# Nanobody design against 6-carboxy-5,6,7,8-tetrahydropterin synthase

Target, 6-carboxy-5,6,7,8-tetrahydropterin synthase: MYQLAICRDFIAQHYLVGGDWGAENQRHSHHYRVEIQIEHDRLDSHGYLIDIVDLENALSAVIERFKDVTLNDLSEFDGLNPSLEHFARIIHEGLQSRLDFGEQKLIVKLWENERDWAGYRE

Starting nanobody, numbered sequentially along the chain: EVQLQASGGGLVQAGGSLRLSCAASRSLSDYLAQGWYRQAPGKQRELVASIKLNGKANYPDSVKGRFAISRDNAENTVYLQMNSLKPEDTAVYYCNTLGYGGKDFWGQGTQVTVSS

The predicted pose of the binder on its target:
Amino acid sequence: MYQLAICRDFIAQHYLVGGDWGAENQRHSHHYRVEIQIEHDRLDSHGYLIDIVDLENALSAVIERFKDVTLNDLSEFDGLNPSLEHFARIIHEGLQSRLDFGEQKLIVKLWENERDWAGYRE
Amino acid sequence: EVQLQASGGGLVQAGGSLRLSCAASRSLSDYLAQGWYRQAPGKQRELVASIKLNGKANYPDSVKGRFAISRDNAENTVYLQMNSLKPEDTAVYYCNTLGYGGKDFWGQGTQVTVSS
Repeated sequence: MYQLAICRDFIAQHYLVGGDWGAENQRHSHHYRVEIQIEHDRLDSHGYLIDIVDLENALSAVIERFKDVTLNDLSEFDGLNPSLEHFARIIHEGLQSRLDFGEQKLIVKLWENERDWAGYRE
Repeated sequence: EVQLQASGGGLVQAGGSLRLSCAASRSLSDYLAQGWYRQAPGKQRELVASIKLNGKANYPDSVKGRFAISRDNAENTVYLQMNSLKPEDTAVYYCNTLGYGGKDFWGQGTQVTVSS
């Protein structure tokens, strides 16, 4: 099984709704770290999983949408709490819409601090 | 929520062409994909074209080579070029945008009638 990963950091704001979440109910900032992992058991004819430049460009486009804004204001979060779990899935969906992974597995891991993360894969 | 307005339908002879338009009230780049569907009387709604944010289009075999989907992000408009039309293409055509989490947003239909 071959693996490739890239990481980015960015800042965004959010608040949780629809319950008593304590401090999370107030608008606040997180320093997010997103890690994108690609897995497959075969390489292409040039010995690559996916072109890392294409992956970095797609991830940069996704981050540009979310950085330095309040996530609650974005249509991607209409009717959703911008929890770490939802955000990981939304990033995954945005990448799938921007790049063709074929049979390769796309895995998103998203940290909201140094320790706590949520992930999404199909 | 996004509002979609489909237009460009009408009556056309077999072998002819039509171009459908779908104007969106929000930026199409806020969504995952756009598509065109059709529904003939007594049949289920079926996909005829889709286009992802990266511009990749997909078509079922029934229309491949005859239909072409395109998107103008500056005008927030999706198009369906339909060539070599057949009576079997007669249907109400709907545009759609796919949102995050599997949410679909639909426009009102536009009638396409292909006569022999």

Every structure and outcome here is a computed prediction, with no laboratory measurement behind it.

## CDR1 and its neighbouring loops

Problem: What does Y to G at position 31, in the binder's CDR1, do to the starting design?

Solution: The replacement is predicted to be deleterious, and the variant has no reliable pose. Y31 has no steady target contact, so lost contacts do not explain this. The starting design remains the best design so far.

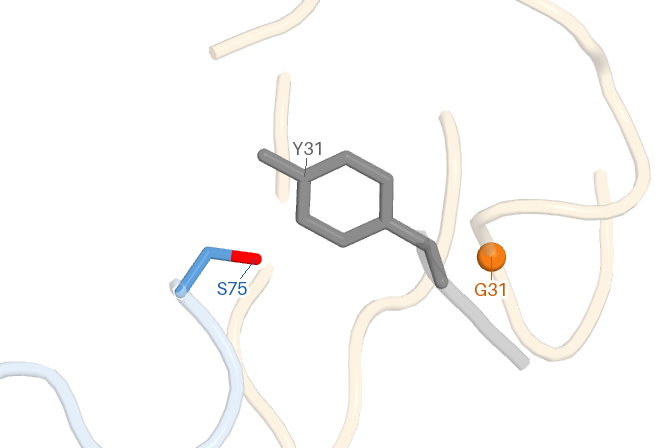
Y to G at position 31 near target S75, with the old side chain gray, the new one orange and target residues blue. The close-ups each come from a single predicted structure, whose polar contacts are dashed; the discussion ignores those that don't recur across predictions.

Problem: How does the binder fare with L to M at position 53 in CDR2, plus Y to R at position 100 in CDR3?

Solution: It is predicted to bind worse, and neither replacement is kept. Binder L53 rests against target S97 and R98 and hydrogen-bonds to S97 through its backbone, while binder Y100 lies against target E76, I90 and E93. The variant cannot be placed confidently, and either change could be responsible.

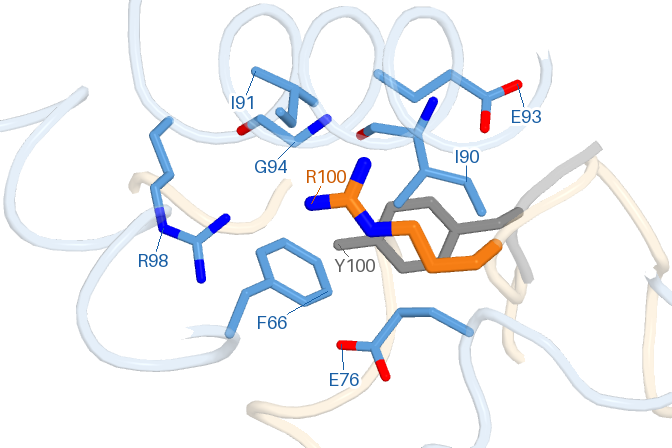
Y to R at position 100, laid onto the earlier pose, with target residues including E76, I90 and E93.

Problem: What follows from S to E at position 29 in CDR1, with G to D at position 101 in CDR3?

Solution: The pair is expected to hurt and is dropped. Binder S29 only grazes target R98, and the backbone of binder G101 hydrogen-bonds to target E93. No dependable pose remains. An aspartate beside E93 may be repelled, but this step does not isolate that effect.

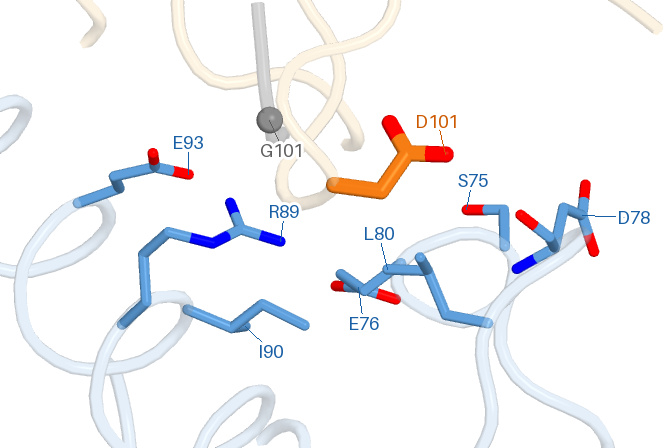
G to D at position 101, with target residues including L80, R89, I90 and E93.

Problem: What is the effect of D to W at position 30 in CDR1?

Solution: It is predicted to be beneficial, giving a new best design so far. Binder D30 forms a salt bridge with R65 on a target helix, and W30 packs against that arginine instead. A broad aromatic ring suits arginine's flat, charged tip and aliphatic stem, and may offer more than an ion pair competing with water.

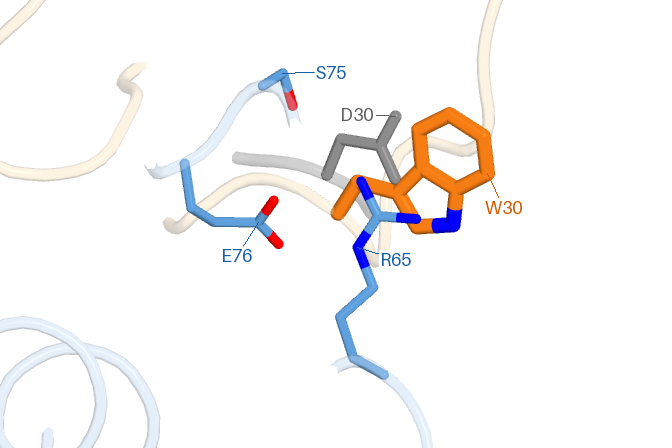
D to W at position 30, with target R65, S75 and E76.

## Across the three binder loops

Problem: How do L to F at position 53 and G to K at position 101 perform together?

Solution: The variant is predicted to bind much worse and is discarded. With its pose uncertain, neither the fit of binder L53 against target S97 and R98 nor the backbone bond from binder position 101 to target E93 can be confirmed. Phenylalanine may fit poorly, or lysine may be unwelcome; the two are not separated.

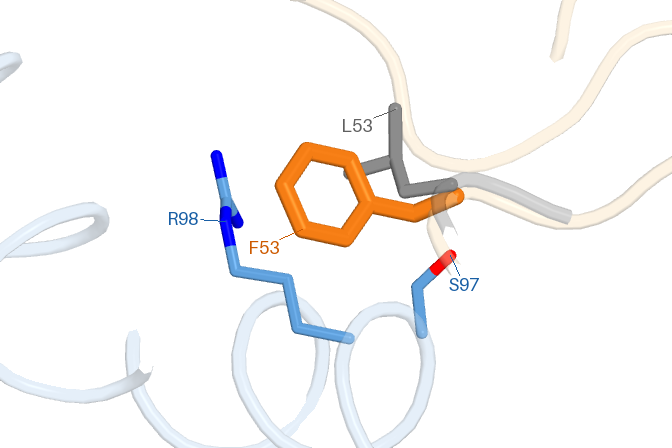
L to F at position 53, laid onto the earlier pose, with target S97 and R98.

Problem: What happens with W to D at position 30 and L to R at position 32, both in CDR1?

Solution: This step is predicted to be strongly deleterious, so W30 and L32 stay. Binder W30 lies on target R65, while binder L32 sits against target E93 and S97, with a backbone hydrogen bond to S97. The variant has no convincing pose. Since the starting design docks with D30, the arginine is the likelier cause of that loss.

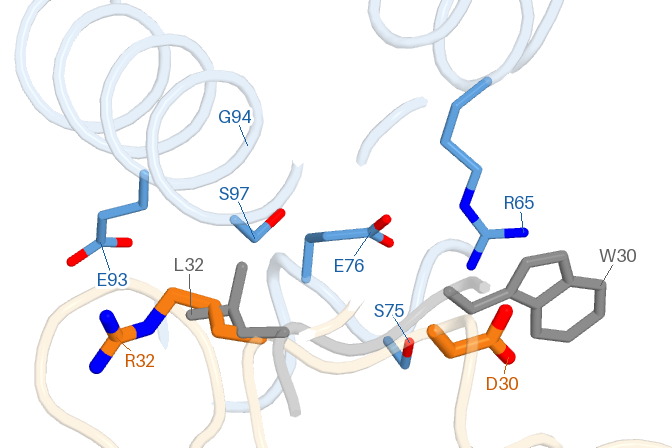
W to D at position 30 and L to R at position 32, with target residues including R65, E93 and S97.

Problem: What comes of R to K at position 26 in CDR1, alongside K to G at position 103 in CDR3?

Solution: Together they are expected to hurt badly, and both are set aside. Binder R26 has no consistent target contact, but binder K103 now forms a salt bridge with target D78. Glycine removes that charge and loosens the backbone, which might explain why no reliable pose emerges, though it is not tested alone.

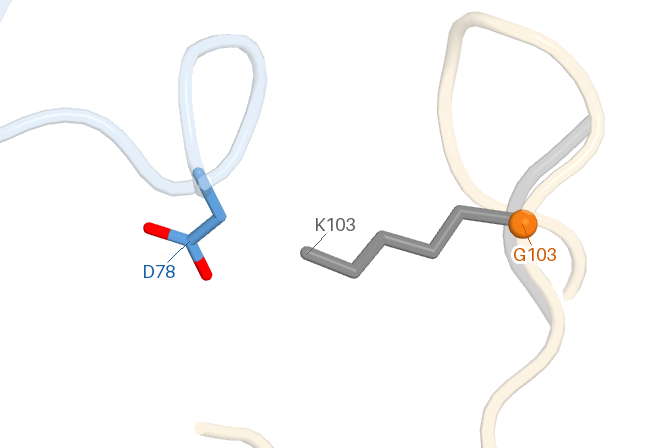
K to G at position 103, with target D78.

Problem: Does S to L at position 29 change the picture?

Solution: The replacement is predicted to be neutral and is not carried forward. Serine and leucine both just brush target R98, suggesting that the larger, oily side chain finds little to cover here.

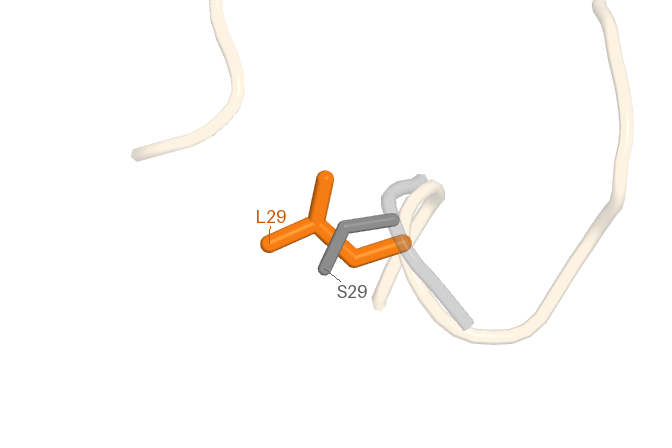
S to L at position 29, with no target residue close enough to be drawn.

## Around target E93 and S97

Problem: What does Y to F at position 100 do?

Solution: The design is predicted to bind far worse, so the tyrosine stays. Binder Y100 nestles against E76 in a target loop and I90, E93 and G94 in a helix, whereas F100 yields no trustworthy pose. Only a hydroxyl is removed, so that group appears important, although no specific hydrogen bond accounts for it.

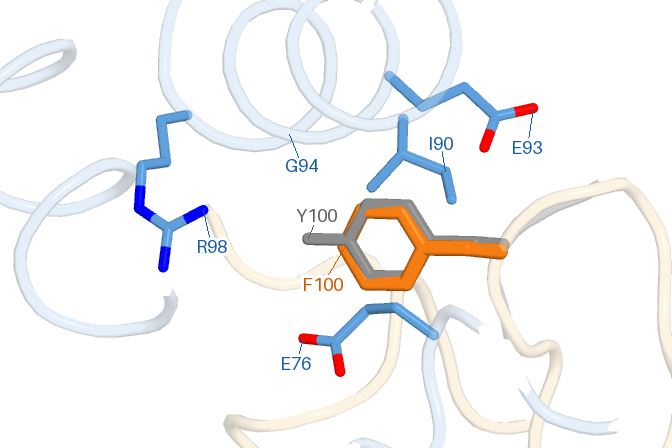
Y to F at position 100, with target E76, I90, E93, G94 and R98.

Problem: How does L to Q at position 32 fare?

Solution: It is far inferior by the score and is rejected. Binder L32 fits against target E93 and S97, but with glutamine the complex is no longer confidently placed. Although these target residues are polar, their carbon atoms offer a surface that may suit leucine better than an amide.

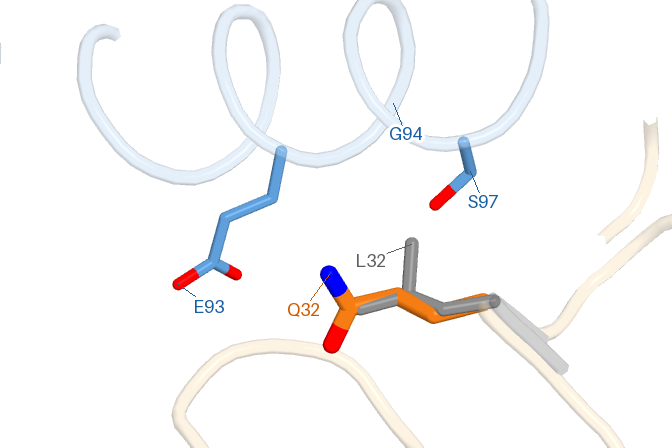
L to Q at position 32, with target E93, G94 and S97.

Problem: What results from G to Y at position 102 in CDR3?

Solution: A neutral effect is predicted, and the best design so far keeps its glycine. Binder G102 hardly reaches target E93, while Y102 packs against it. There is room for a ring, but added contact does not automatically improve a design.

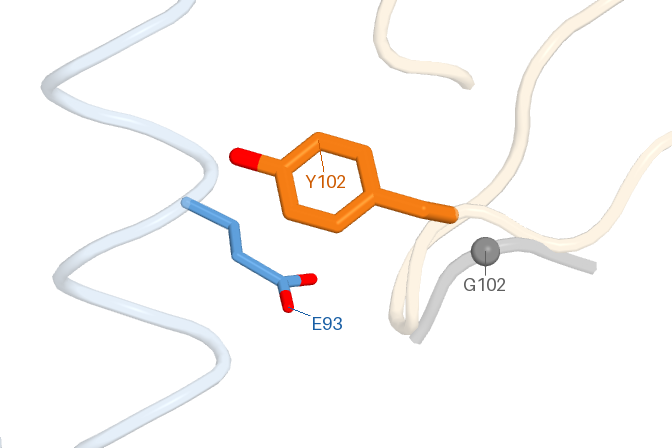
G to Y at position 102, with target E93.

Problem: What happens when N to R at position 54 in CDR2 accompanies Y to F at position 100?

Solution: The combination is predicted to be severely deleterious and is not adopted. Binder N54 makes a backbone-to-backbone hydrogen bond with target S97 and leans on R98; binder Y100 covers the patch around target I90. The variant's pose is unreliable. F100 alone already has that effect, so this step says little about R54.

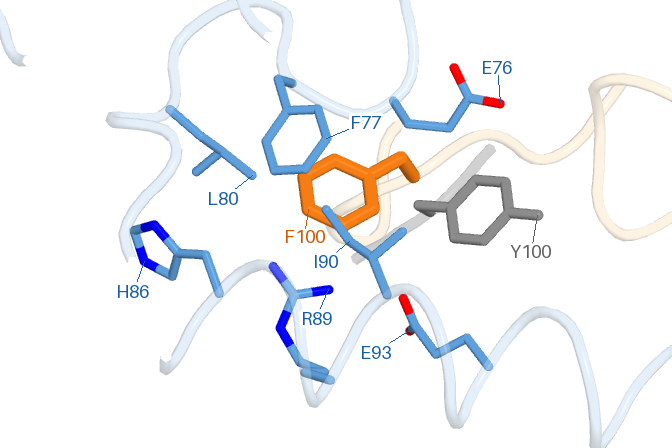
Y to F at position 100, laid onto the earlier pose, with target residues including E76, I90 and E93.

Problem: What is the outcome of L to N at position 32?

Solution: It is expected to hurt greatly, and leucine is retained. The contacts of binder L32 with target E93 and S97 give way to an uncertain pose. Asparagine is close to leucine in size and branching, so nonpolar character probably matters here.

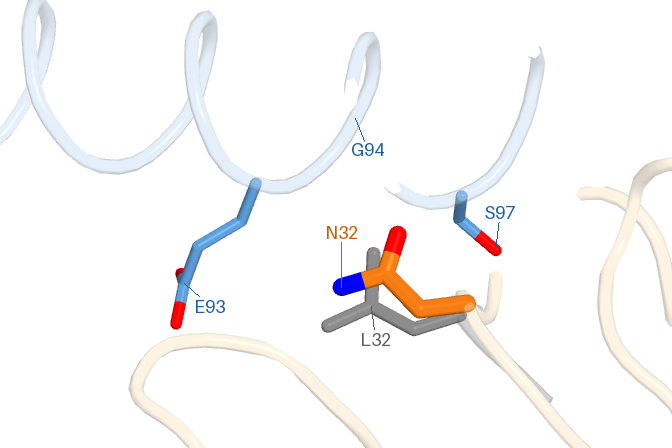
L to N at position 32, laid onto the earlier pose, with target E93, G94 and S97.

Problem: What about Y to F at position 31?

Solution: Much worse binding is predicted, so Y31 stays. The binder's tyrosine only skims target S75, too little to explain why the variant lacks a dependable pose. With glycine also unfavorable, the full tyrosine, hydroxyl included, may help shape CDR1.

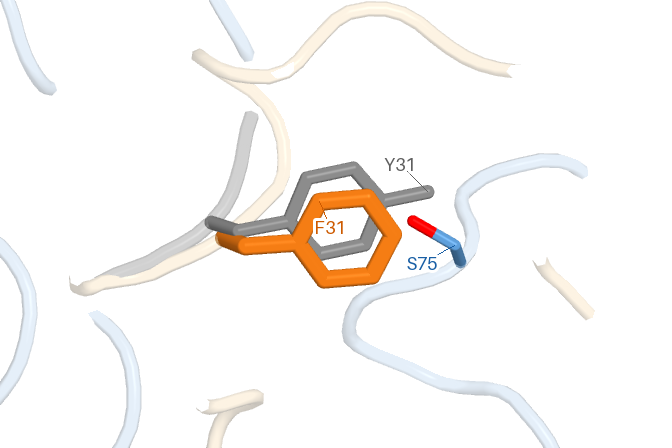
Y to F at position 31, with target S75.

## The target's helices and flanking loops

Problem: How does the binder respond to R to E at position 26, with K to H at position 56 in CDR2?

Solution: The pair is predicted to be beneficial, and both replacements enter the best design so far. Binder E26 lightly touches target S75, where R26 has no steady contact. Binder H56 gives up the lysine's salt bridge to target D100 and merely grazes it, but binder K52 takes over that bridge. Meanwhile, binder L32 and L53 each lose a backbone hydrogen bond to target S97. These exchanges do not clearly explain the gain, and neither replacement can be credited alone.

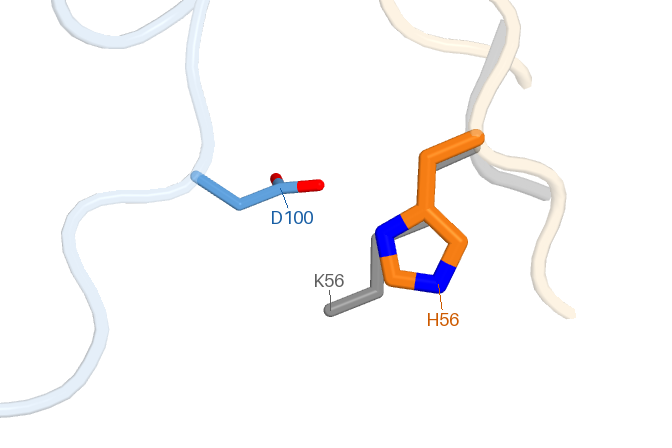
K to H at position 56, with target D100.

Problem: What does L to F at position 32 bring?

Solution: It is predicted to bind far worse and is dropped. Binder L32 still rests on target E93 and S97, whereas F32 leaves the pose in doubt. Nonpolar character is apparently not enough: the site seems to need leucine's size and shape too.

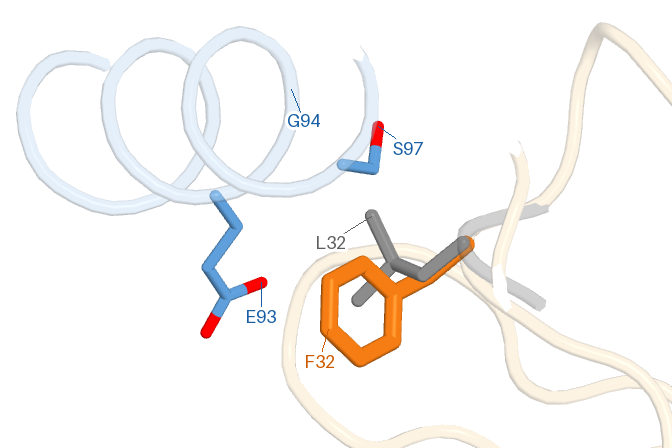
L to F at position 32, with target E93, G94 and S97.

Problem: How does Y to R at position 100 perform on its own?

Solution: The effect is predicted to be strongly deleterious, so Y100 remains. Arginine might seem a match for acidic target E76 and E93, yet no credible pose replaces the tyrosine's fit against them, I90 and G94. Taken with the phenylalanine result, this suggests a need for both ring and hydroxyl.

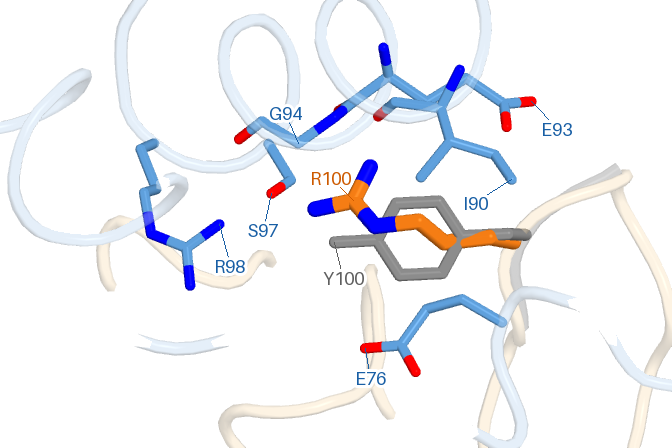
Y to R at position 100, laid onto the earlier pose, with target residues including E76, I90, E93 and G94.

Problem: What is the effect of G to Y at position 101?

Solution: It is expected to help and is carried forward. Binder Y101 keeps the glycine's backbone hydrogen bond to target E93, adds packing against target L80, H86, R89 and I90, and hydrogen-bonds to H86. A ring with a polar tip plausibly suits this partly oily, partly polar patch. Its fit also argues against simple lack of room as the trouble in the earlier pairs containing D101 or K101.

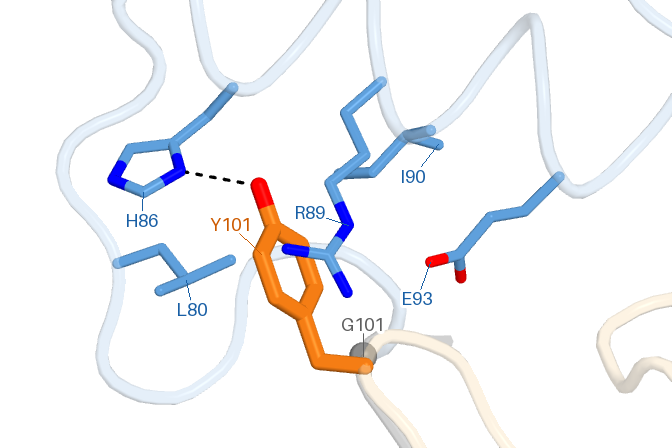
G to Y at position 101, with target L80, H86, R89, I90 and E93.

## The whole interface

The best design overall carries E26, W30, H56 and Y101. It is predicted to bind far better than the starting nanobody, though its modelled interface is only moderately confident.

Final sequence: EVQLQASGGGLVQAGGSLRLSCAASESLSWYLAQGWYRQAPGKQRELVASIKLNGHANYPDSVKGRFAISRDNAENTVYLQMNSLKPEDTAVYYCNTLGYYGKDFWGQGTQVTVSS

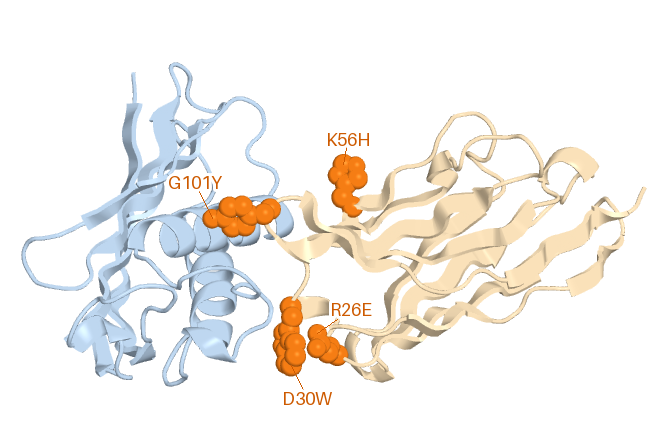
The final complex, with the target pale blue, the binder pale orange and side chains that differ from the start as orange spheres.

The predictions favor a binder that covers the target's helical surface from H86 to R98. Tyrosines are preferred at binder positions 100 and 101, the first against target E76, I90, E93 and G94, the second reaching L80, H86, R89 and I90. Binder position 32 favors leucine against target E93 and S97, and position 30 favors tryptophan over aspartate against target R65.

In CDR2, binder K52, L53 and N54 gather around target S97. K52 bonds to the backbone of target Q96 and pairs with target D100, L53 packs against S97 and R98, and N54 hydrogen-bonds to S97 and D100. These are modelled contacts worth preserving, though none of the three residues is tested alone. Binder S29 also makes a backbone hydrogen bond to target R98.

The predictions argue against replacing binder Y31, L32 or Y100, even with close relatives, and against choosing a side chain for opposite charge alone. Extra bulk at binder positions 29 and 102 brings no predicted gain. It is favored where a ring finds a matching surface, as at target R65 and the patch around H86 and I90.